Student: This target's surface mixes greasy patches with acids and bases sitting close together. A binder has to bury the grease and still give each charge a suitable partner. The target is an HD/PDEase domain-containing protein from Haliea sp., and the binder is a 91-residue minibinder.
The target sequence is: MLQYFDRRDLMYLERVIRFACDAHIGQKRKYTNEPYVIHPMNVCKLLRQHYPDATRAMVYAAILHDTVEDTHVTLGDIADEFGYDVMELVEWLTDISVKSDGNRAKRKAIDRQHISEAPFEAQLIKVADIMDNTKDIVDNDENFAKVYLNEVRQTLDVMKPDVKEQELWCLTSQQIDDGMRRLV
The starting binder is: MKEEKEKIAEELNRIVKSIIPKIKKGISKEEFNKEIKKARELLKKLEDDEEFKEFVEKVEEFLDFLEEIFKRNKPEVLKLIGKLLEAYYSQ

A model of the two together, with the target as the first chain:
Amino acid sequence: MLQYFDRRDLMYLERVIRFACDAHIGQKRKYTNEPYVIHPMNVCKLLRQHYPDATRAMVYAAILHDTVEDTHVTLGDIADEFGYDVMELVEWLTDISVKSDGNRAKRKAIDRQHISEAPFEAQLIKVADIMDNTKDIVDNDENFAKVYLNEVRQTLDVMKPDVKEQELWCLTSQQIDDGMRRLV
Amino acid sequence: MKEEKEKIAEELNRIVKSIIPKIKKGISKEEFNKEIKKARELLKKLEDDEEFKEFVEKVEEFLDFLEEIFKRNKPEVLKLIGKLLEAYYSQ
Repeated sequence: MLQYFDRRDLMYLERVIRFACDAHIGQKRKYTNEPYVIHPMNVCKLLRQHYPDATRAMVYAAILHDTVEDTHVTLGDIADEFGYDVMELVEWLTDISVKSDGNRAKRKAIDRQHISEAPFEAQLIKVADIMDNTKDIVDNDENFAKVYLNEVRQTLDVMKPDVKEQELWCLTSQQIDDGMRRLV
Repeated sequence: MKEEKEKIAEELNRIVKSIIPKIKKGISKEEFNKEIKKARELLKKLEDDEEFKEFVEKVEEFLDFLEEIFKRNKPEVLKLIGKLLEAYYSQ
């Protein structure tokens, strides 16, 4: 009878949604000018749609994955609010290269190596992230699309074999290939 | 007396279960406010009963959350939040 209110994890999802909305407040998607928070929520939606066994930590990390990268939020803030398992996934999803490491290609290689060492769960969230980012890149920025699609193809290719077996990976790989064909 | 309060709790549960699909579909501000007002009026009838204390607290927390997100977010974000909540708790 009281199932919506007897589920403790409902309040956790609500906390994560509130946190992400606060963190990304005022930020906009580059090409669509939509509120930025739509992106991490779509990533979570894609993850759950194509990998229904996603753990609570995976769901929360998907929603939070850009908060450290793009906002004032720290890994400590995430650990305090959501625990170390969520914080560790977000850490894997946060780029480690800095401008002094070199040009774009060199920095992307560093960050690609970082994600290649990540656990299954973080890599799968990264696949969902790539899927959302590549869905309309050719339509929005044809000049950059070739560079971007090539970079994320390389990221997909260095992932673990068990990630490459997932529907989410296969669909994302197909979307990248379709985008590259449109650019020929 | 207890039967009356259990009927009130059942009505509250029905309202709460219906709100998430309505947010997903784009509930108007006016309809949203009416649903929230209904729920809070029913909660008042249970607030002094020790048997319903935990239930009342959880419903109040949920209603507070819904009002907060509705106030702070554009319609396209609200619909996506509704989809996430519904998908998460319909499994």

Tutor: Keep in mind that every structure and every binding outcome here comes from computation, not from an experiment. In the starting model, binder helices 1, 3 and 4 cover the target. Binder V16, F55, V59 and F62 cover target L2, F5 and L10, while binder V77, L80, I81 and L84 cover target I17, I38 and M41. Around them, binder E68 pairs with target R18, and binder R72 with target D22.

Student: Start with that last pair, on helix 3. Is the R72Y variant going to bind the target worse?

Tutor: Yes, far worse, by prediction. R72 forms a salt bridge with target D22. Tyrosine carries no positive charge to replace it, which probably matters, and the model gives Y72 no reliable placement. The starting design remains the running best.

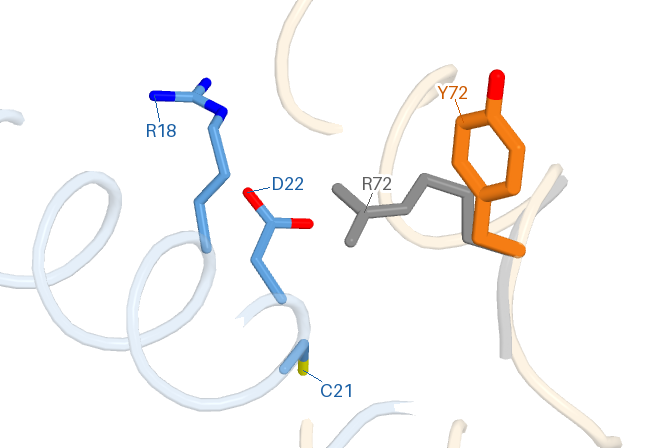
R72Y in close-up, old side chain gray and new one orange, with target R18, C21 and D22 in blue. Only one of the repeated predictions is pictured each time, with dashes for its possible hydrogen bonds; the description keeps to bonds found in a majority of the models.

Student: Now two replacements on helix 4. True or false: with E76D and L85F, the binder no longer binds the target as well as the running best.

Tutor: False; it is predicted to bind about as well. L85 packs against target L13 and I17; F85 packs against L10 and L13 as the binder shifts its pose. D76 loses E76's contact with target I38. One greasy side chain has replaced another at 85, which may be why little changes. Neither replacement is carried forward.

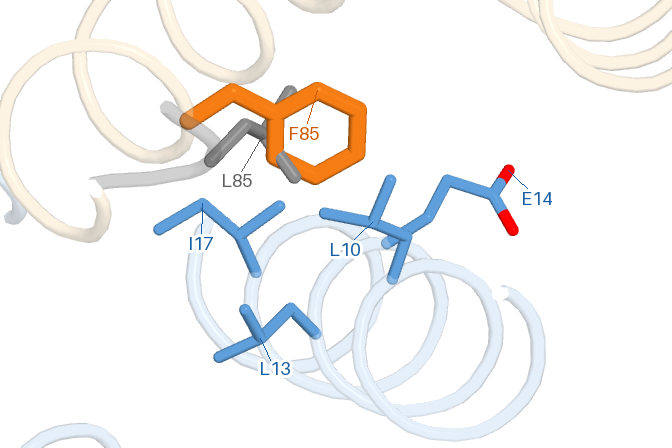
L85F in close-up, with target L10, L13, E14 and I17.

Student: Next, E68I on helix 3 together with L80Y on helix 4. Is the pair likely to be harmful to binding?

Tutor: Yes, likely harmful, according to the prediction. E68 has a salt bridge with target R18; I68 packs on target M11 instead. Y80 keeps L80's contacts with target I38 and M41 and adds V37, but the pose shifts, and binder F55 loses target L2. The missing charge pair is a plausible cause, though the two replacements were not separated. The starting design stays in place.

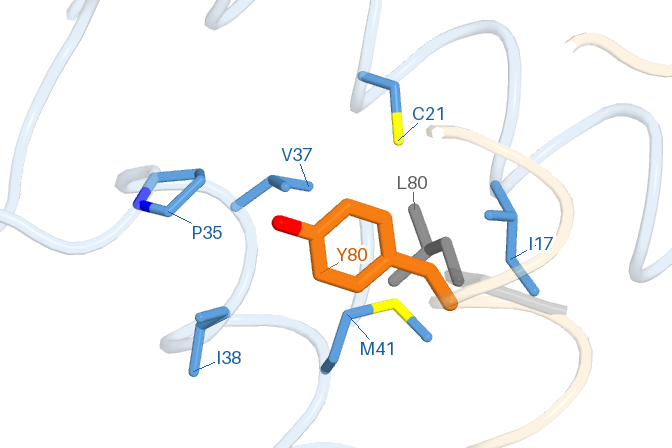
L80Y in close-up, with target I17, C21, P35, V37, I38 and M41.

Student: Back to position 72, this time with an acid. Is binding impaired by R72E?

Tutor: Yes, severely, in the prediction. The salt bridge between R72 and target D22 disappears, and E72 has no dependable modelled position. Glutamate would bring a negative charge towards a negative partner, a likely reason for the large drop. The running best is unchanged.

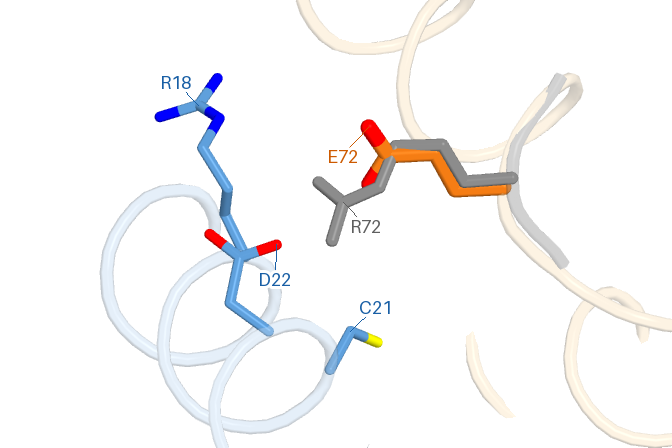
R72E in close-up, with target R18, C21 and D22.

Student: Tell me what F55I, on helix 3, and E76A, on helix 4, do to affinity for the target.

Tutor: Together they are predicted to lower it. I55 still packs on target L2, as F55 does. A76 keeps only a faint contact with target I38, where E76 packs properly. Binder L80 gains target N42, and the backbone of Y88 gains a hydrogen bond to target R7. These contacts don't clearly explain the loss, and it can't be assigned to either replacement. The starting design is still the one to beat.

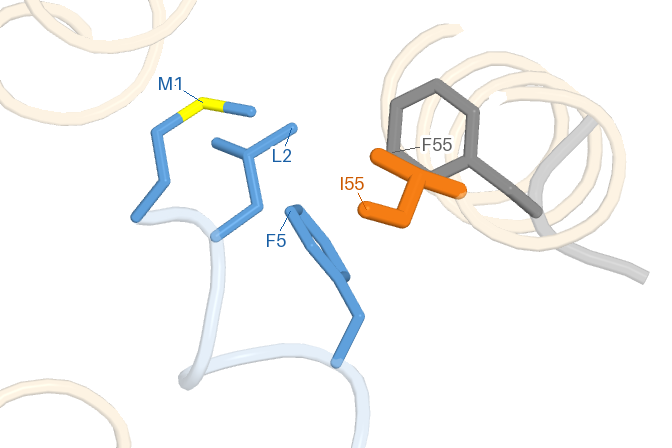
F55I in close-up, with target M1, L2 and F5.

Student: F65 sits on helix 3 against target E14 and I17. Can I order F65S without worrying about losing binding?

Tutor: Yes, binding should improve, if the prediction holds. S65 keeps E14 but drops I17, while neighbouring binder I69 now packs on both. Binder E61 also gains a salt bridge with target R15, although E68 loses its own with R18. The smaller serine may leave room for I69 to pack closer. F65S is carried forward into the new running best.

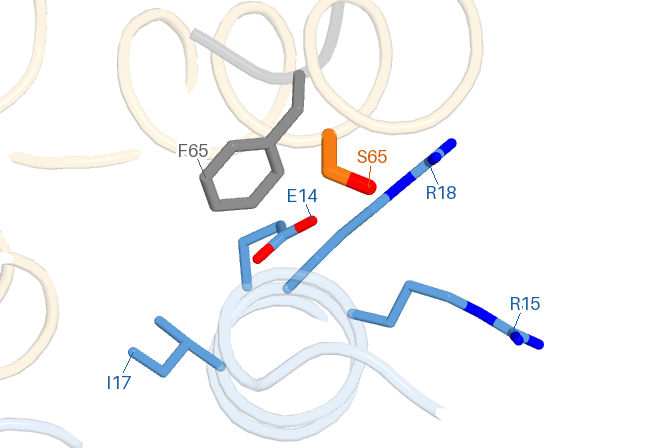
F65S in close-up, with target E14, R15, I17 and R18.

Student: On top of S65, take F55L on helix 3 and K83A on helix 4. Is that variant going to bind the target worse?

Tutor: No, better, by prediction. L55 packs on target L2 just as F55 does, and position 83 has no steady target contact before or after. The contacts therefore don't explain the gain, and it can't be divided between the two. Both replacements join the running best.

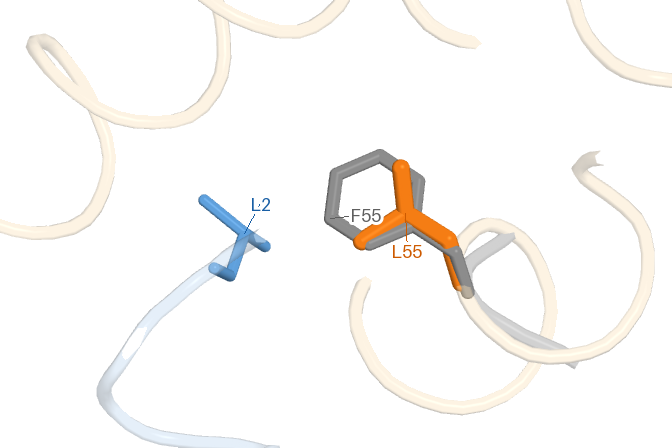
F55L in close-up, with target L2.

Student: Then N13E on helix 1 and I69M on helix 3. True or false: with these, the binder no longer binds the target as well as the running best.

Tutor: True; it is predicted to bind far less well. I69 packs on target E14, I17 and R18, but M69 keeps only E14. Position 13 has only slight contacts either way: L2 with asparagine, M1 and F5 with glutamate. The pose shifts, and S65 loses E14. With small S65 alongside, the weaker packing at 69 may leave the patch underfilled, but the pair hides each replacement's share. N13 and I69 stay.

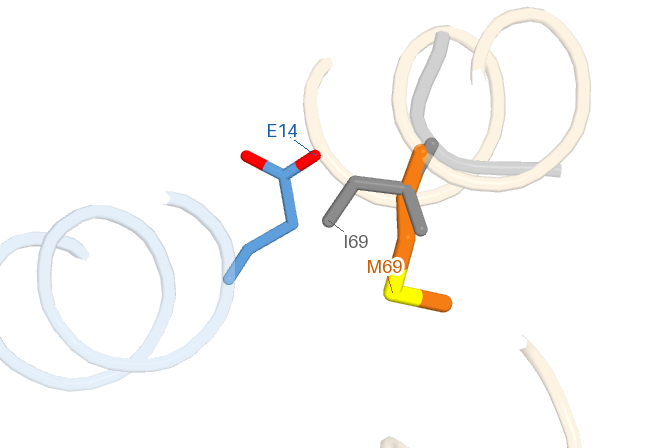
I69M in close-up, with target E14.

Student: Suppose I69M comes with S65F instead, restoring the original phenylalanine. Is that pair likely to be harmful to binding?

Tutor: No, likely beneficial, in the prediction. F65 packs on target E14, I17 and R18, whereas S65 reaches only E14 and R18. M69 merely grazes I17 and C21. Binder E68 regains its salt bridge with R18, while E61 loses the one with R15. The large ring may fill space that serine leaves open, so the best size at 65 seems to depend on its neighbour at 69. Both replacements are carried forward.

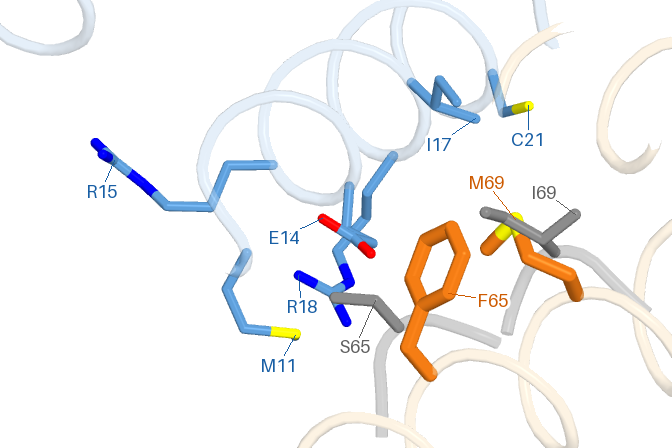
S65F and I69M in close-up, with target M11, E14, R15, I17, R18 and C21.

Student: Now L12V on helix 1 and L55E on helix 3. Is binding impaired by putting an acid at 55?

Tutor: No, it is predicted to be preserved with the two together. E55 still packs on target L2, and V12 reaches L2, which L12 does not. Binder A9 also gains L2, while N13 loses M1 and E61 loses M11. The added greasy contacts around L2 may offset the more polar side chain at 55. The running best keeps L12 and L55.

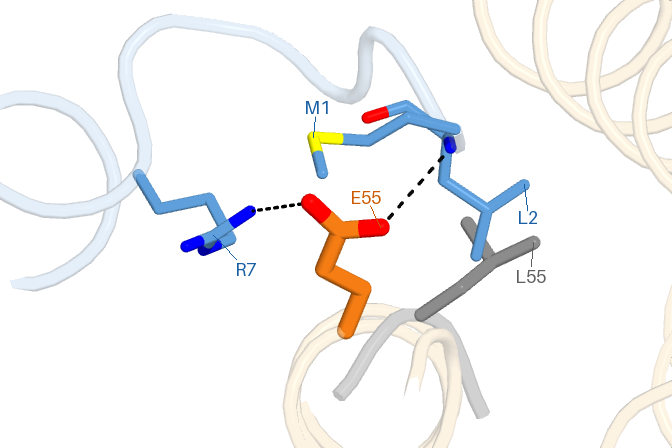
L55E in close-up, with target M1, L2 and R7.

Student: Y89 is near the end of helix 4, packing on target Y4, L10 and E14 and hydrogen-bonding to E14. Tell me what Y89I does to affinity for the target.

Tutor: It is predicted to leave it about unchanged. I89 keeps only Y4 and gives up the hydrogen bond. Elsewhere, binder K58 gains a salt bridge with target D6, which may compensate. Y89 remains in the running best.

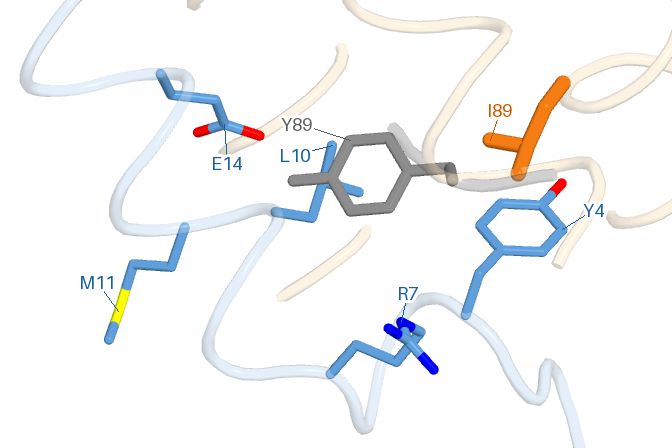
Y89I in close-up, with target Y4, R7, L10, M11 and E14.

Student: Can I order K58S, on helix 3, with I81E, on helix 4, without worrying about losing binding?

Tutor: No, binding likely drops, and by a large margin in the prediction. K58 packs on target L10; S58 packs on Y4 and hydrogen-bonds to the backbone of F5. I81 packs on target I17 and M41, but E81 loses M41 and lies near the like-charged E14. The pose shifts too. An acid in a greasy spot near another acid is a likely culprit, though K58S isn't cleared. Neither is kept.

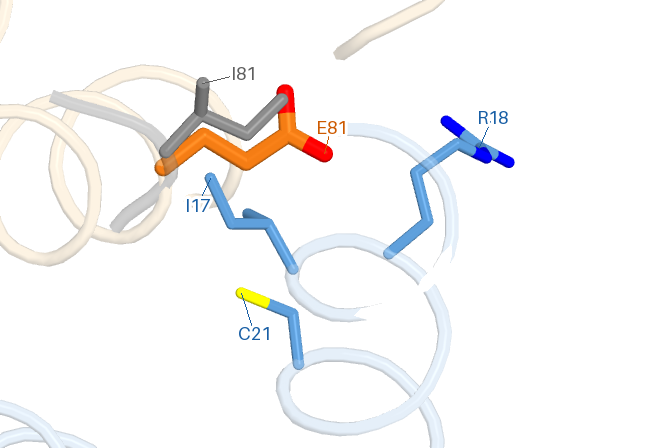
I81E in close-up, with target I17, R18 and C21.

Student: E61 on helix 3 packs on target M11. Is the E61V variant going to bind the target worse?

Tutor: Yes, far worse, by prediction. V61 packs on target R7 instead, the pose shifts, and binder F65 loses I17 and R18. Valine cannot offer a negative charge to the arginines nearby, which may contribute. E61 stays.

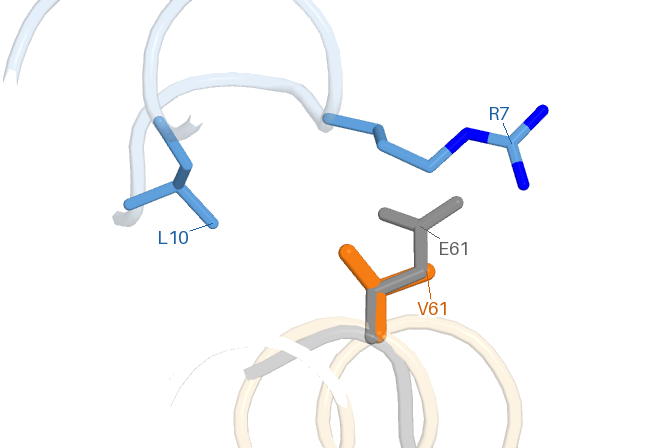
E61V in close-up, with target R7 and L10.

Student: Two tryptophans next: N13W on helix 1 and F62W on helix 3. True or false: with them, the binder no longer binds the target as well as the running best.

Tutor: False; the prediction has it binding about as well. N13 packs on target M1 and L2 and hydrogen-bonds to the backbone of M1; W13 moves to Y4 and F5. F62 packs on F5 and E14; W62 takes L10, M11 and E14, with a hydrogen bond to E14. Binder L55 loses L2, so the new aromatic contacts may simply balance the losses. The running best stays as it was.

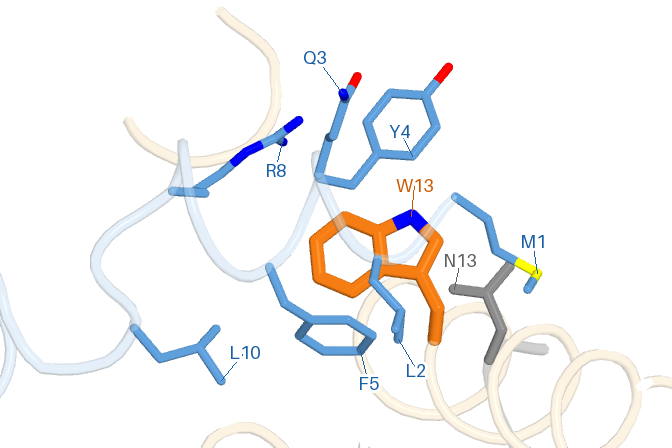
N13W in close-up, with target M1, L2, Q3, Y4, F5, R8 and L10.

Student: N13E again, now alongside Y89F. Is that pair likely to be harmful to binding?

Tutor: No, likely beneficial, in the prediction. E13 has only faint contacts with target M1 and Y4, and loses N13's hydrogen bond. F89 keeps Y4 and L10 and adds F5, and its backbone hydrogen-bonds to Y4; the side-chain bond to E14 goes. Losing the hydroxyl may suit this greasy patch, but the pair doesn't isolate Y89F. Both replacements are carried forward.

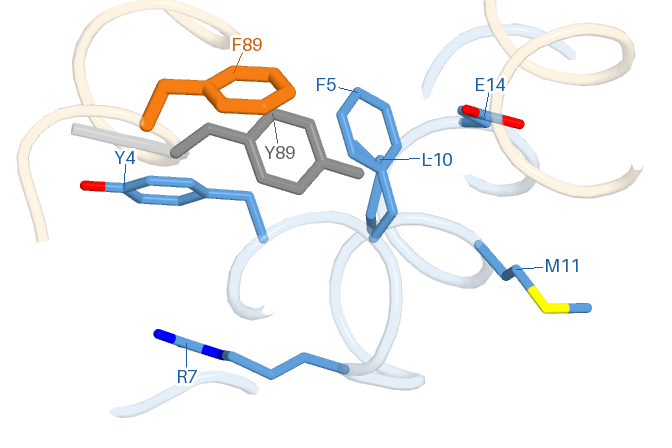
Y89F in close-up, with target Y4, F5, R7, L10, M11 and E14.

Student: So which design finishes on top?

Tutor: This last one, predicted to bind far better than the start. It carries N13E, F55L, I69M, K83A and Y89F, with phenylalanine back at 65.
The final binder is: MKEEKEKIAEELERIVKSIIPKIKKGISKEEFNKEIKKARELLKKLEDDEEFKELVEKVEEFLDFLEEMFKRNKPEVLKLIGALLEAYFSQ

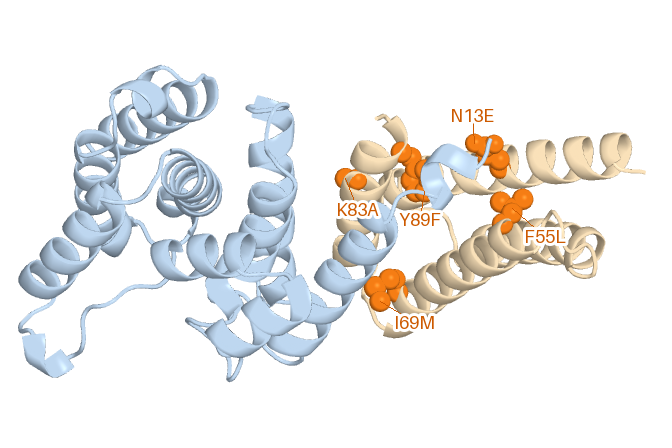
The whole final complex, target pale blue and binder pale orange, with side chains that differ from the start as orange spheres.

Student: What does this target want from a binder?

Tutor: The predictions favor a positive charge at binder 72 facing target D22; both a neutral and an acidic replacement cost a great deal. They favor keeping E61, and probably E68 opposite target R18, though E68I was tried only alongside L80Y.

For the greasy surface, keep hydrophobic side chains at 77, 80, 81 and 84 over target I17, I38 and M41, and avoid an acid at 81, with the caution that I81E came with K58S. Near target L2, leucine at 55 does well, but the site tolerates variety. At 89, phenylalanine looks promising against Y4, F5 and L10, and isoleucine roughly matches tyrosine.

Choose 65 and 69 together: serine goes well with isoleucine, and phenylalanine with methionine. Position 13 also depends on its surroundings, since N13E appears in both a much weaker pair and a stronger one. Judge a replacement by the company it keeps, not by its own contacts alone.